# Computed Optimization of a Minibinder against KduD

The target was 2-deoxy-D-gluconate 3-dehydrogenase (KduD), an enzyme of the short-chain dehydrogenase/reductase family; the chain modelled may be one domain of it. The binder was a 67-residue minibinder. Structures were computed, and every verdict on binding was inferred from them; nothing was measured.

Target sequence: MLWLEDEWKCWKKFGRIDILVNCAGINIPKPAEEYPLEDWNKVMDANVTGVFLVCREVGKVMIKQNGGKIINVSSVRSSYGMPKNYIAYCSSKAAVNMITKQLACEWAKYNILVNAIAPTVIATPLTAHIMKDPELSKTMKSRILLGRWGYPDDLIGAVVFFASDASNFVTGQILYIDGGVTSWA

Starting binder sequence: LDENTKRIVINFGSDDDDDFEDSFLEEFVEKVRKALAKYPKENAKEPIEVEFIILYADGSIEIIRVS

A model of the two together, with the target as the first chain:
């Protein structure tokens, strides 16, 4: 995005950045066989390009300071499909995982640690439509071994772990915060 | 910016409505600050201060300083 490049050039005047949390994400559900290219590009621009560009600019600051920690927000959809019309979303979150791994490889020499959290459904207004649909809610909740939705509180511990000195030997990792969804078939 | 301050950038680079994101953002920021304050560096005498830099989808930036 053009505004992102111009605004990020001014970021260098802030000096030090210790932690980056990338929360970008949209979903445009449509059947794969009818998926318009423009909607595909919108999802990829927001979820992949936007995440990478912010990582790139913050990373320039962290490289100069020889340290920093990046936490990307991925999803269980990065690694596991579902019988829903999520082709662009799932693809975009898989790309976030590889951005995480590759930046960890490239930036370890600068003492920059790069990790991701991969939540299942977190109860927020963004996901409220899932909770209001009885059939969808039953299907999605049945996959969660802990038998409940996640809440923002369930993510805090992982963010603190990755943002603190408790994780100084952890990089390139994807932590699934999913109530057990990804641990069984 | 002193050594006892962590600077955290939070990227909300989506085209979502701002009213809802502001409410979630305030709750998330406060919970992260409280949690980080529980895990100071070993020899820290004071709680770690936190400065949040919030990047919105429209390119605007908000700075939130908490201690």

The site on the target combined a strand, Ile19 to Ala24, with the loop before it (Gly15 to Asp18) and nonpolar helix residues including Trp3, Trp11, Val54, Leu155, Ile156 and Val160. Asp153 added a negative charge. In the starting model, binder strand 1 paired with the target strand through backbone hydrogen bonds, while binder helix 1 covered the target's helices. Each design below was compared with the incumbent, the best design up to that point.

## 1. K6V

Design 1 made the edit K6V in binder strand 1, and its predicted affinity rose. Lys6 had lightly met target Arg16, Asp18 and Ala163; Val6 rested against Asp18 alone. The contacts do not explain the gain, since a lysine would be expected to suit Asp18 better. K6V was carried forward.

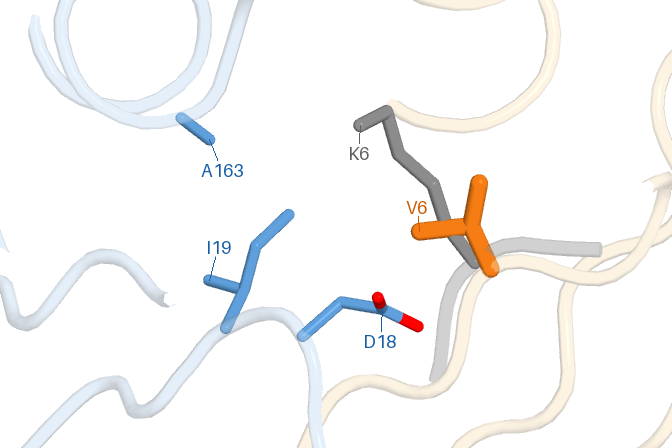
Close-up of K6V with target residues Asp18, Ile19 and Ala163; the old side chain is gray, the new one orange and the target blue. The close-ups each come from a single predicted structure, whose polar contacts are dashed; the text follows the consensus of the predictions, so the two can differ.

## 2. E27A + Y39H

Design 2 joined two edits in binder helix 1, E27A + Y39H, and came out ahead in the prediction. Glu27 had sat near target Asp153, which has the same charge; Ala27 instead touched Ile156. His39 lost Tyr39's contact with target Ser164, and binder Lys31 lost its salt bridge to Asp153. Relief of the repulsion probably helped, though the two edits were not separated. Both were kept.

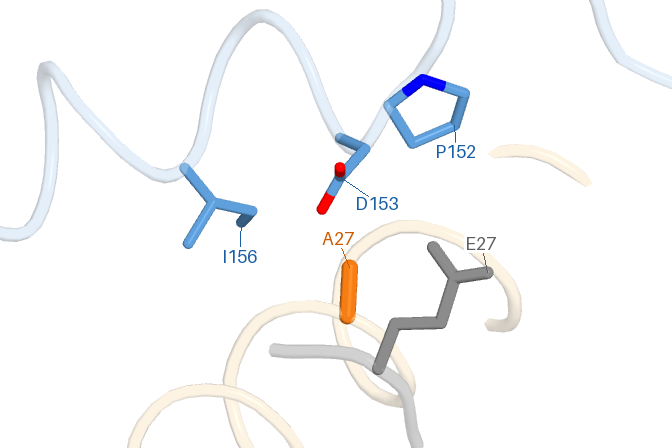
Close-up of E27A with target residues Pro152, Asp153 and Ile156.

## 3. N11L

Design 3 carried one edit, N11L, in the middle of binder strand 1, and was computed to be unfavorable. Asn11 had hydrogen-bonded to target Asn22 and lain against Asn22 and Val54. Leu11 kept Val54 and the backbone bonds to Val21 and Cys23, but lost the bond to Asn22 and a backbone bond to Ala24. A nonpolar side chain cannot replace that polar contact, which may explain the fall. The incumbent stayed.

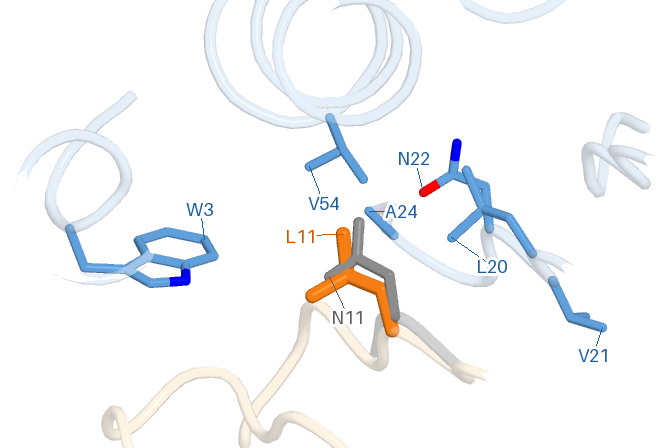
Close-up of N11L with target residues Trp3, Leu20, Val21, Asn22, Ala24 and Val54.

## 4. N11L + D18K + S23F

Design 4 combined N11L + D18K + S23F, and was predicted to strengthen binding. Leu11 showed the same gains and losses as before. Lys18, in the loop before helix 1, had no steady target contact, and neither had Asp18. On the helix, Ser23 had touched only target Pro152, whereas Phe23 also reached Thr124, Pro125 and Leu126. That larger nonpolar surface may have offset the cost of N11L, but D18K was never tested apart from it. All three edits were carried forward.

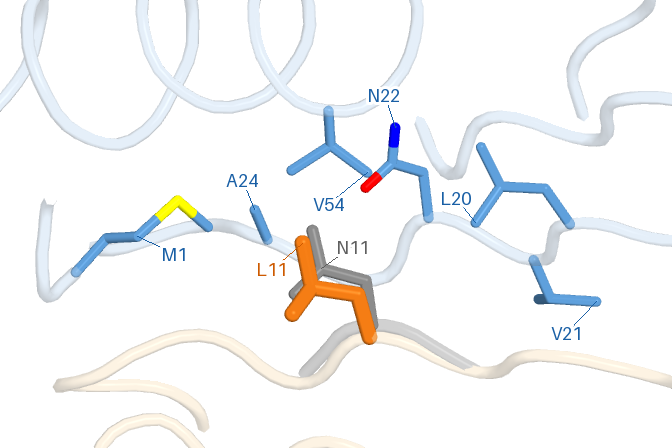
Close-up of N11L with target residues Met1, Leu20, Val21, Asn22, Ala24 and Val54.

## 5. S14N + F20D + V32T

Design 5 introduced S14N + F20D + V32T, and its predicted affinity fell sharply. Ser14, in a loop, had lightly touched target Ile26; Phe20, on helix 1, had covered Ile122, Pro152 and Leu155; Val32, also on the helix, had no steady contact. The new model was too uncertain for its contacts to be read. Placing a charge where Phe20 met nonpolar residues is a plausible cause, but the trio cannot be divided. The incumbent stayed.

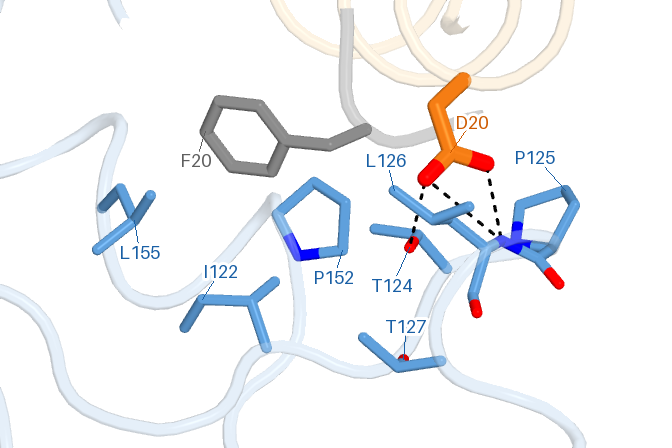
Close-up of F20D with target residues Ile122, Thr124, Pro125, Leu126, Thr127, Pro152 and Leu155.

## 6. A57G

Design 6 made the single edit A57G, in a binder loop, and fell far behind in the prediction. Neither Ala57 nor Gly57 had a steady target contact, and elsewhere only small shifts appeared around Asp19 and Phe20. The contacts therefore do not explain the result; glycine's greater flexibility may have loosened the loop. The edit was dropped.

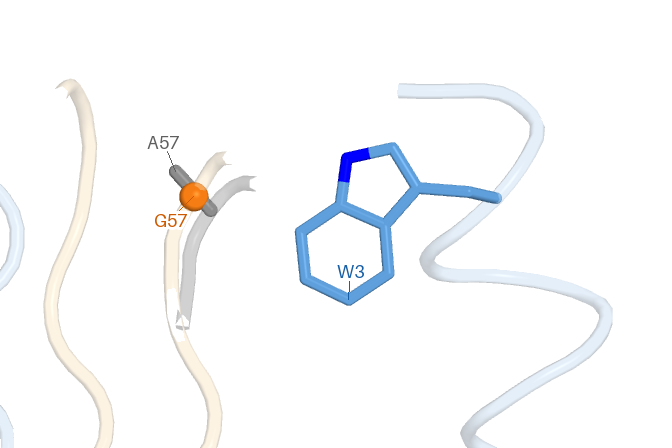
Close-up of A57G with target residue Trp3.

## 7. F20D + V32T

Design 7 paired F20D + V32T, without S14N, and was computed to be highly unfavorable. Here the model could be read: Asp20 hydrogen-bonded to target Thr124 and to the backbone of Leu126, but gave up Phe20's contacts with Ile122, Pro152 and Leu155. Position 32 had no steady contact before or after. The new polar bonds probably did not repay the lost nonpolar contact. The incumbent stayed.

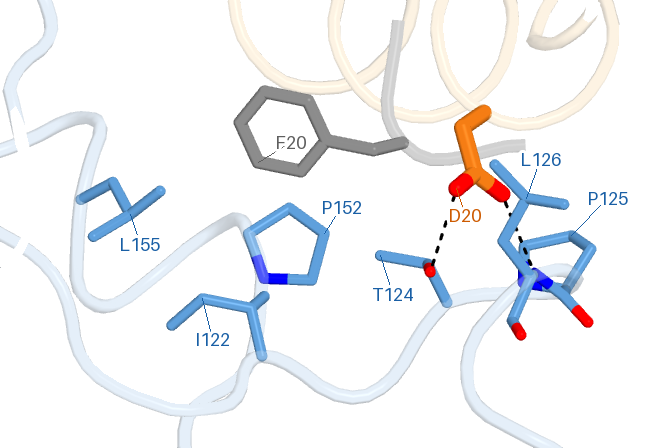
Close-up of F20D with target residues Ile122, Thr124, Pro125, Leu126, Pro152 and Leu155.

## 8. F12L

Design 8 tested F12L, in binder strand 1, and was predicted to weaken binding greatly. Both Phe12 and Leu12 lay against target Cys23, and binder Leu11 and Phe24 even gained contacts, with Ala24 and Cys23 respectively. The listed contacts thus do not account for the loss, although leucine is smaller and lacks the aromatic ring. Phe12 was retained.

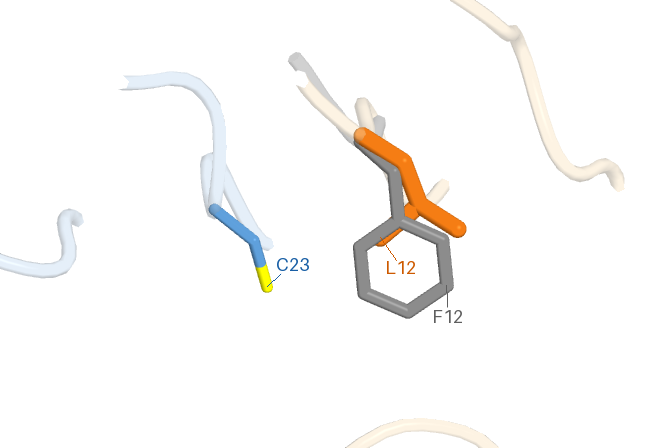
Close-up of F12L with target residue Cys23.

## 9. S14N + D19S + F28L

Design 9 combined S14N + D19S + F28L, and came out behind in the prediction. Asn14 gained a hydrogen bond to the backbone of target Gly25. Ser19, in the loop, exchanged Asp19's contact with Thr124 for one with Pro125 and kept Leu126. On the helix, Leu28 held Ile156 and Val159 but lost Phe28's contact with Val160, perhaps because it is smaller. None of the edits was kept.

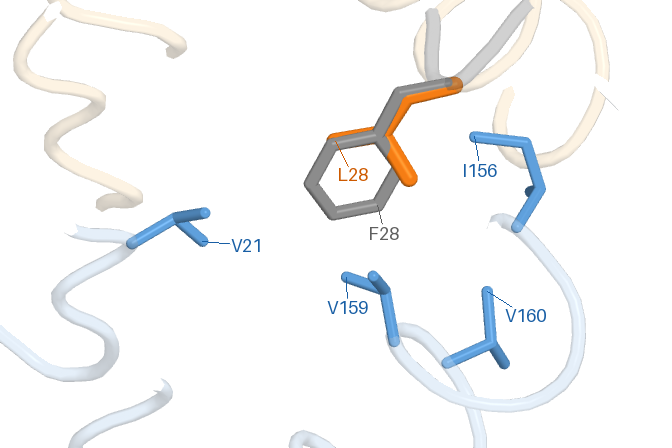
Close-up of F28L with target residues Val21, Ile156, Val159 and Val160.

## 10. S14N + E26K + F28L

Design 10 carried S14N + E26K + F28L, and its predicted affinity also fell. Asn14 again bonded to the backbone of target Gly25, and Leu28 again lost Val160. Position 26, on helix 1, had no steady contact as either glutamate or lysine. The smaller side chain at 28 may have cost more than Asn14 gained, but the two edits were never parted. The incumbent stayed.

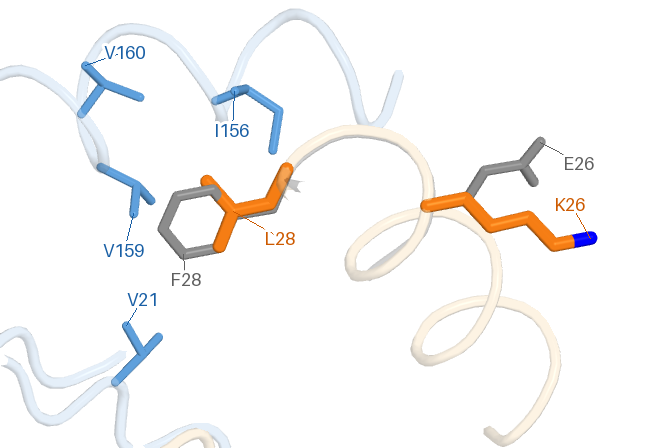
Close-up of F28L and E26K with target residues Val21, Ile156, Val159 and Val160.

## 11. F20D + F28L + P40F

Design 11 joined three helix edits, F20D + F28L + P40F, and was computed to be favorable. The binder's pose shifted. Asp20 now only grazed target Thr127, Leu28 met Val73 and Leu155, and Phe40 touched Ile19, where Pro40 had had no steady contact. Phe40's added nonpolar contact may have helped, but no edit can be credited alone. All three were carried forward, in the new pose.

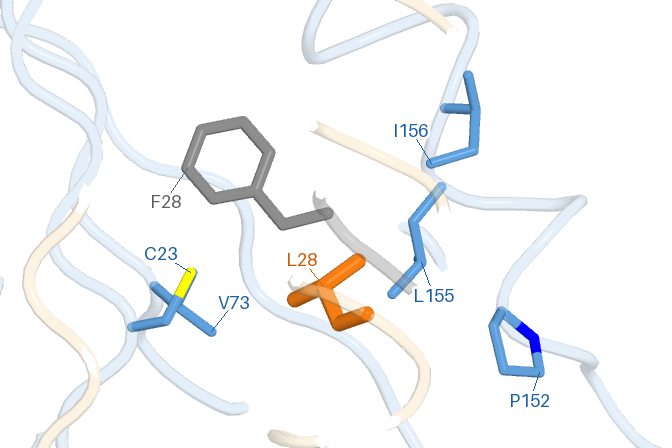
Close-up of F28L, with the old binder laid onto the new pose, and target residues Cys23, Val73, Pro152, Leu155 and Ile156.

## 12. L1M + D19E + L28I

Design 12 made the edits L1M + D19E + L28I, and was predicted to weaken binding. Positions 1 and 19, both in loops, lost only slight contacts, with target Phe14 and Asn27. Ile28 met Pro152 instead of Val73 and Leu155. Elsewhere, binder Glu21 lost its hydrogen bond to Tyr89, and Gly13 its backbone bond to Cys23. These lost bonds may have contributed. The incumbent stayed.

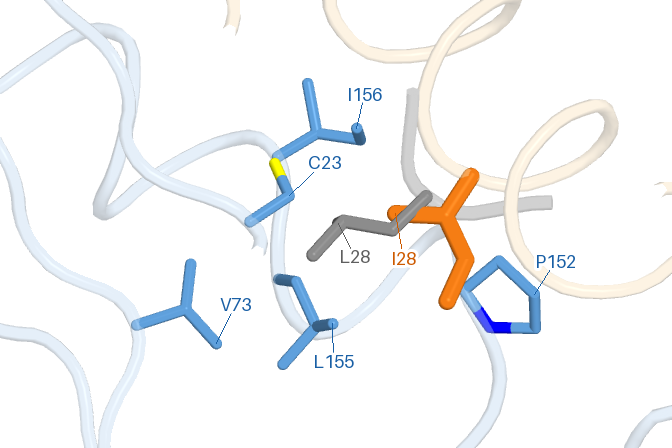
Close-up of L28I with target residues Cys23, Val73, Pro152, Leu155 and Ile156.

## 13. R7G + I10W

Design 13 placed R7G + I10W in binder strand 1, and fell far behind in the prediction. Arg7's side chain had hydrogen-bonded to the backbone of target Phe14 and Arg16; Gly7 kept only the strand's own backbone bonds, to Asp18 and Ile19. Trp10 sat more firmly against Val21 and Cys23, but the pose shifted and Gly13 lost its backbone bonds. Loss of the arginine side chain probably mattered, though I10W was not isolated. Neither edit was kept.

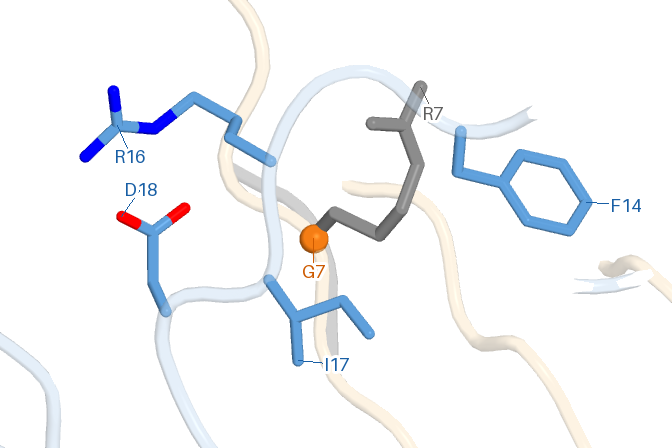
Close-up of R7G with target residues Phe14, Arg16, Ile17 and Asp18.

## 14. I8W + V9I + L55F

Design 14 brought together I8W + V9I + L55F, and was computed to be highly unfavorable. In strand 1, Ile8 had met target Ile19, and Val9 had met Trp11, Ile17 and Leu20; in strand 2, Leu55 had met Trp8, Trp11 and Val54. No reliable arrangement emerged for the new side chains. All three are larger or differently shaped, so crowding is possible but unproven. The incumbent stayed.

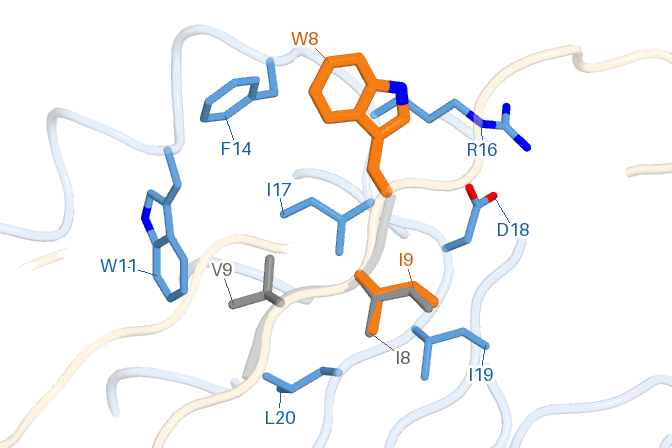
Close-up of V9I and I8W with target residues Trp11, Phe14, Arg16, Ile17, Asp18, Ile19 and Leu20.

## 15. D19S + V32T + A57L

Design 15 combined D19S + V32T + A57L, and its predicted affinity rose. Ser19 grazed target Leu126 rather than Asn27. Thr32 had only slight contact with Val21, Ile156 and Val159, and Leu57 only slight contact with Trp3 and Ala46. Binder Phe24 lost Val73. Such faint changes do not explain the gain, nor do they show which edit mattered. All three were carried forward.

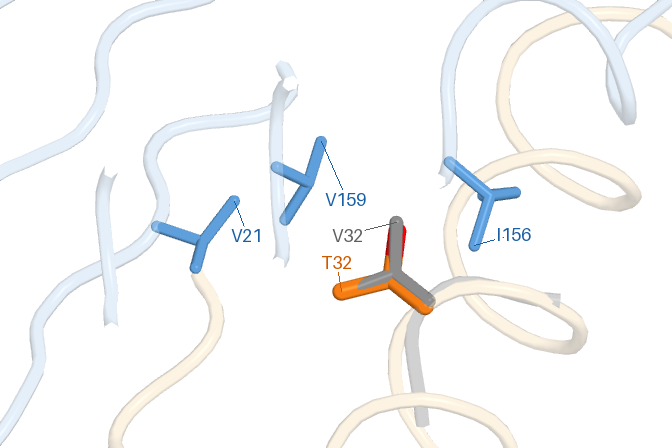
Close-up of V32T with target residues Val21, Ile156 and Val159.

## 16. L1S + T5V + E51K

Design 16 tested L1S + T5V + E51K, and was predicted to bind about as well as the incumbent. Ser1 lost Leu1's light contact with target Phe14 and Gly15, position 5 still grazed Asp18, and Lys51, in strand 2, lay more firmly on Phe14. Binder Arg7, however, lost its hydrogen bond to the backbone of Arg16. Small gains and losses may have cancelled. The edits were not adopted.

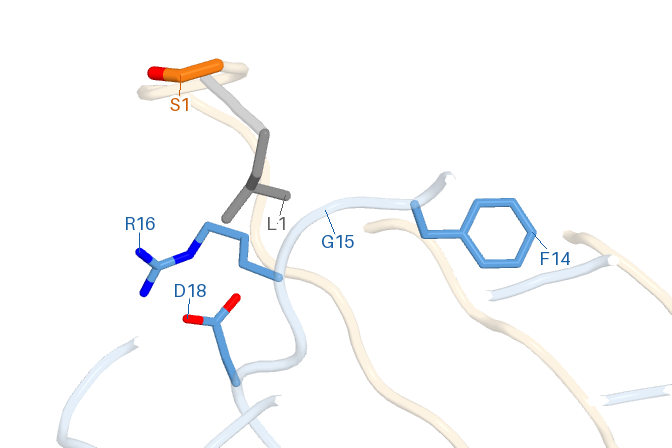
Close-up of L1S with target residues Phe14, Gly15, Arg16 and Asp18.

## The final design

Design 15 thus remained the overall best, and was predicted to bind far better than the starting design.

Final binder sequence: LDENTVRIVILFGSDDDKSDEDFFLEALVEKTRKALAKHFKENAKEPIEVEFIILYLDGSIEIIRVS

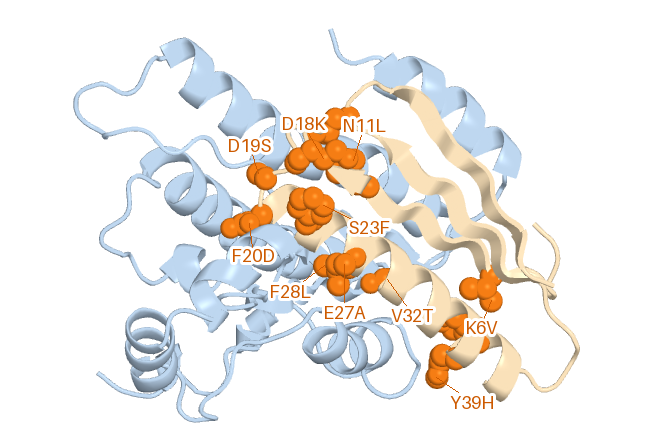
The whole final complex, with the target pale blue, the binder pale orange and the side chains that differ from the start shown as orange spheres.

## What this target wants from a binder

The predictions favored a binder strand, residues 7 to 13, paired through its backbone with target residues 18 to 25. Within it, they favored keeping Arg7, whose side chain bonds to the target's backbone, and Phe12, whose replacement by leucine was costly. Ile8 and Val9, with Leu55 in strand 2, supplied nonpolar contact; changing all three together was strongly disfavored.

On helix 1, the final model favored nonpolar side chains at 23, 24, 28 and 36, and Lys31 opposite Asp153. An acid at 27, near that aspartate, is best avoided. Leucine at 28 and aspartate at 20 each appeared in both losing and winning combinations, so their value seems to depend on the pose and on neighboring edits. Asn14 appeared only in designs that lost, but never alone.

Loop position 57 disfavored glycine, while leucine there was accepted in a winning combination. Contacts alone did not foretell every outcome, so these preferences remain predictions to be tested.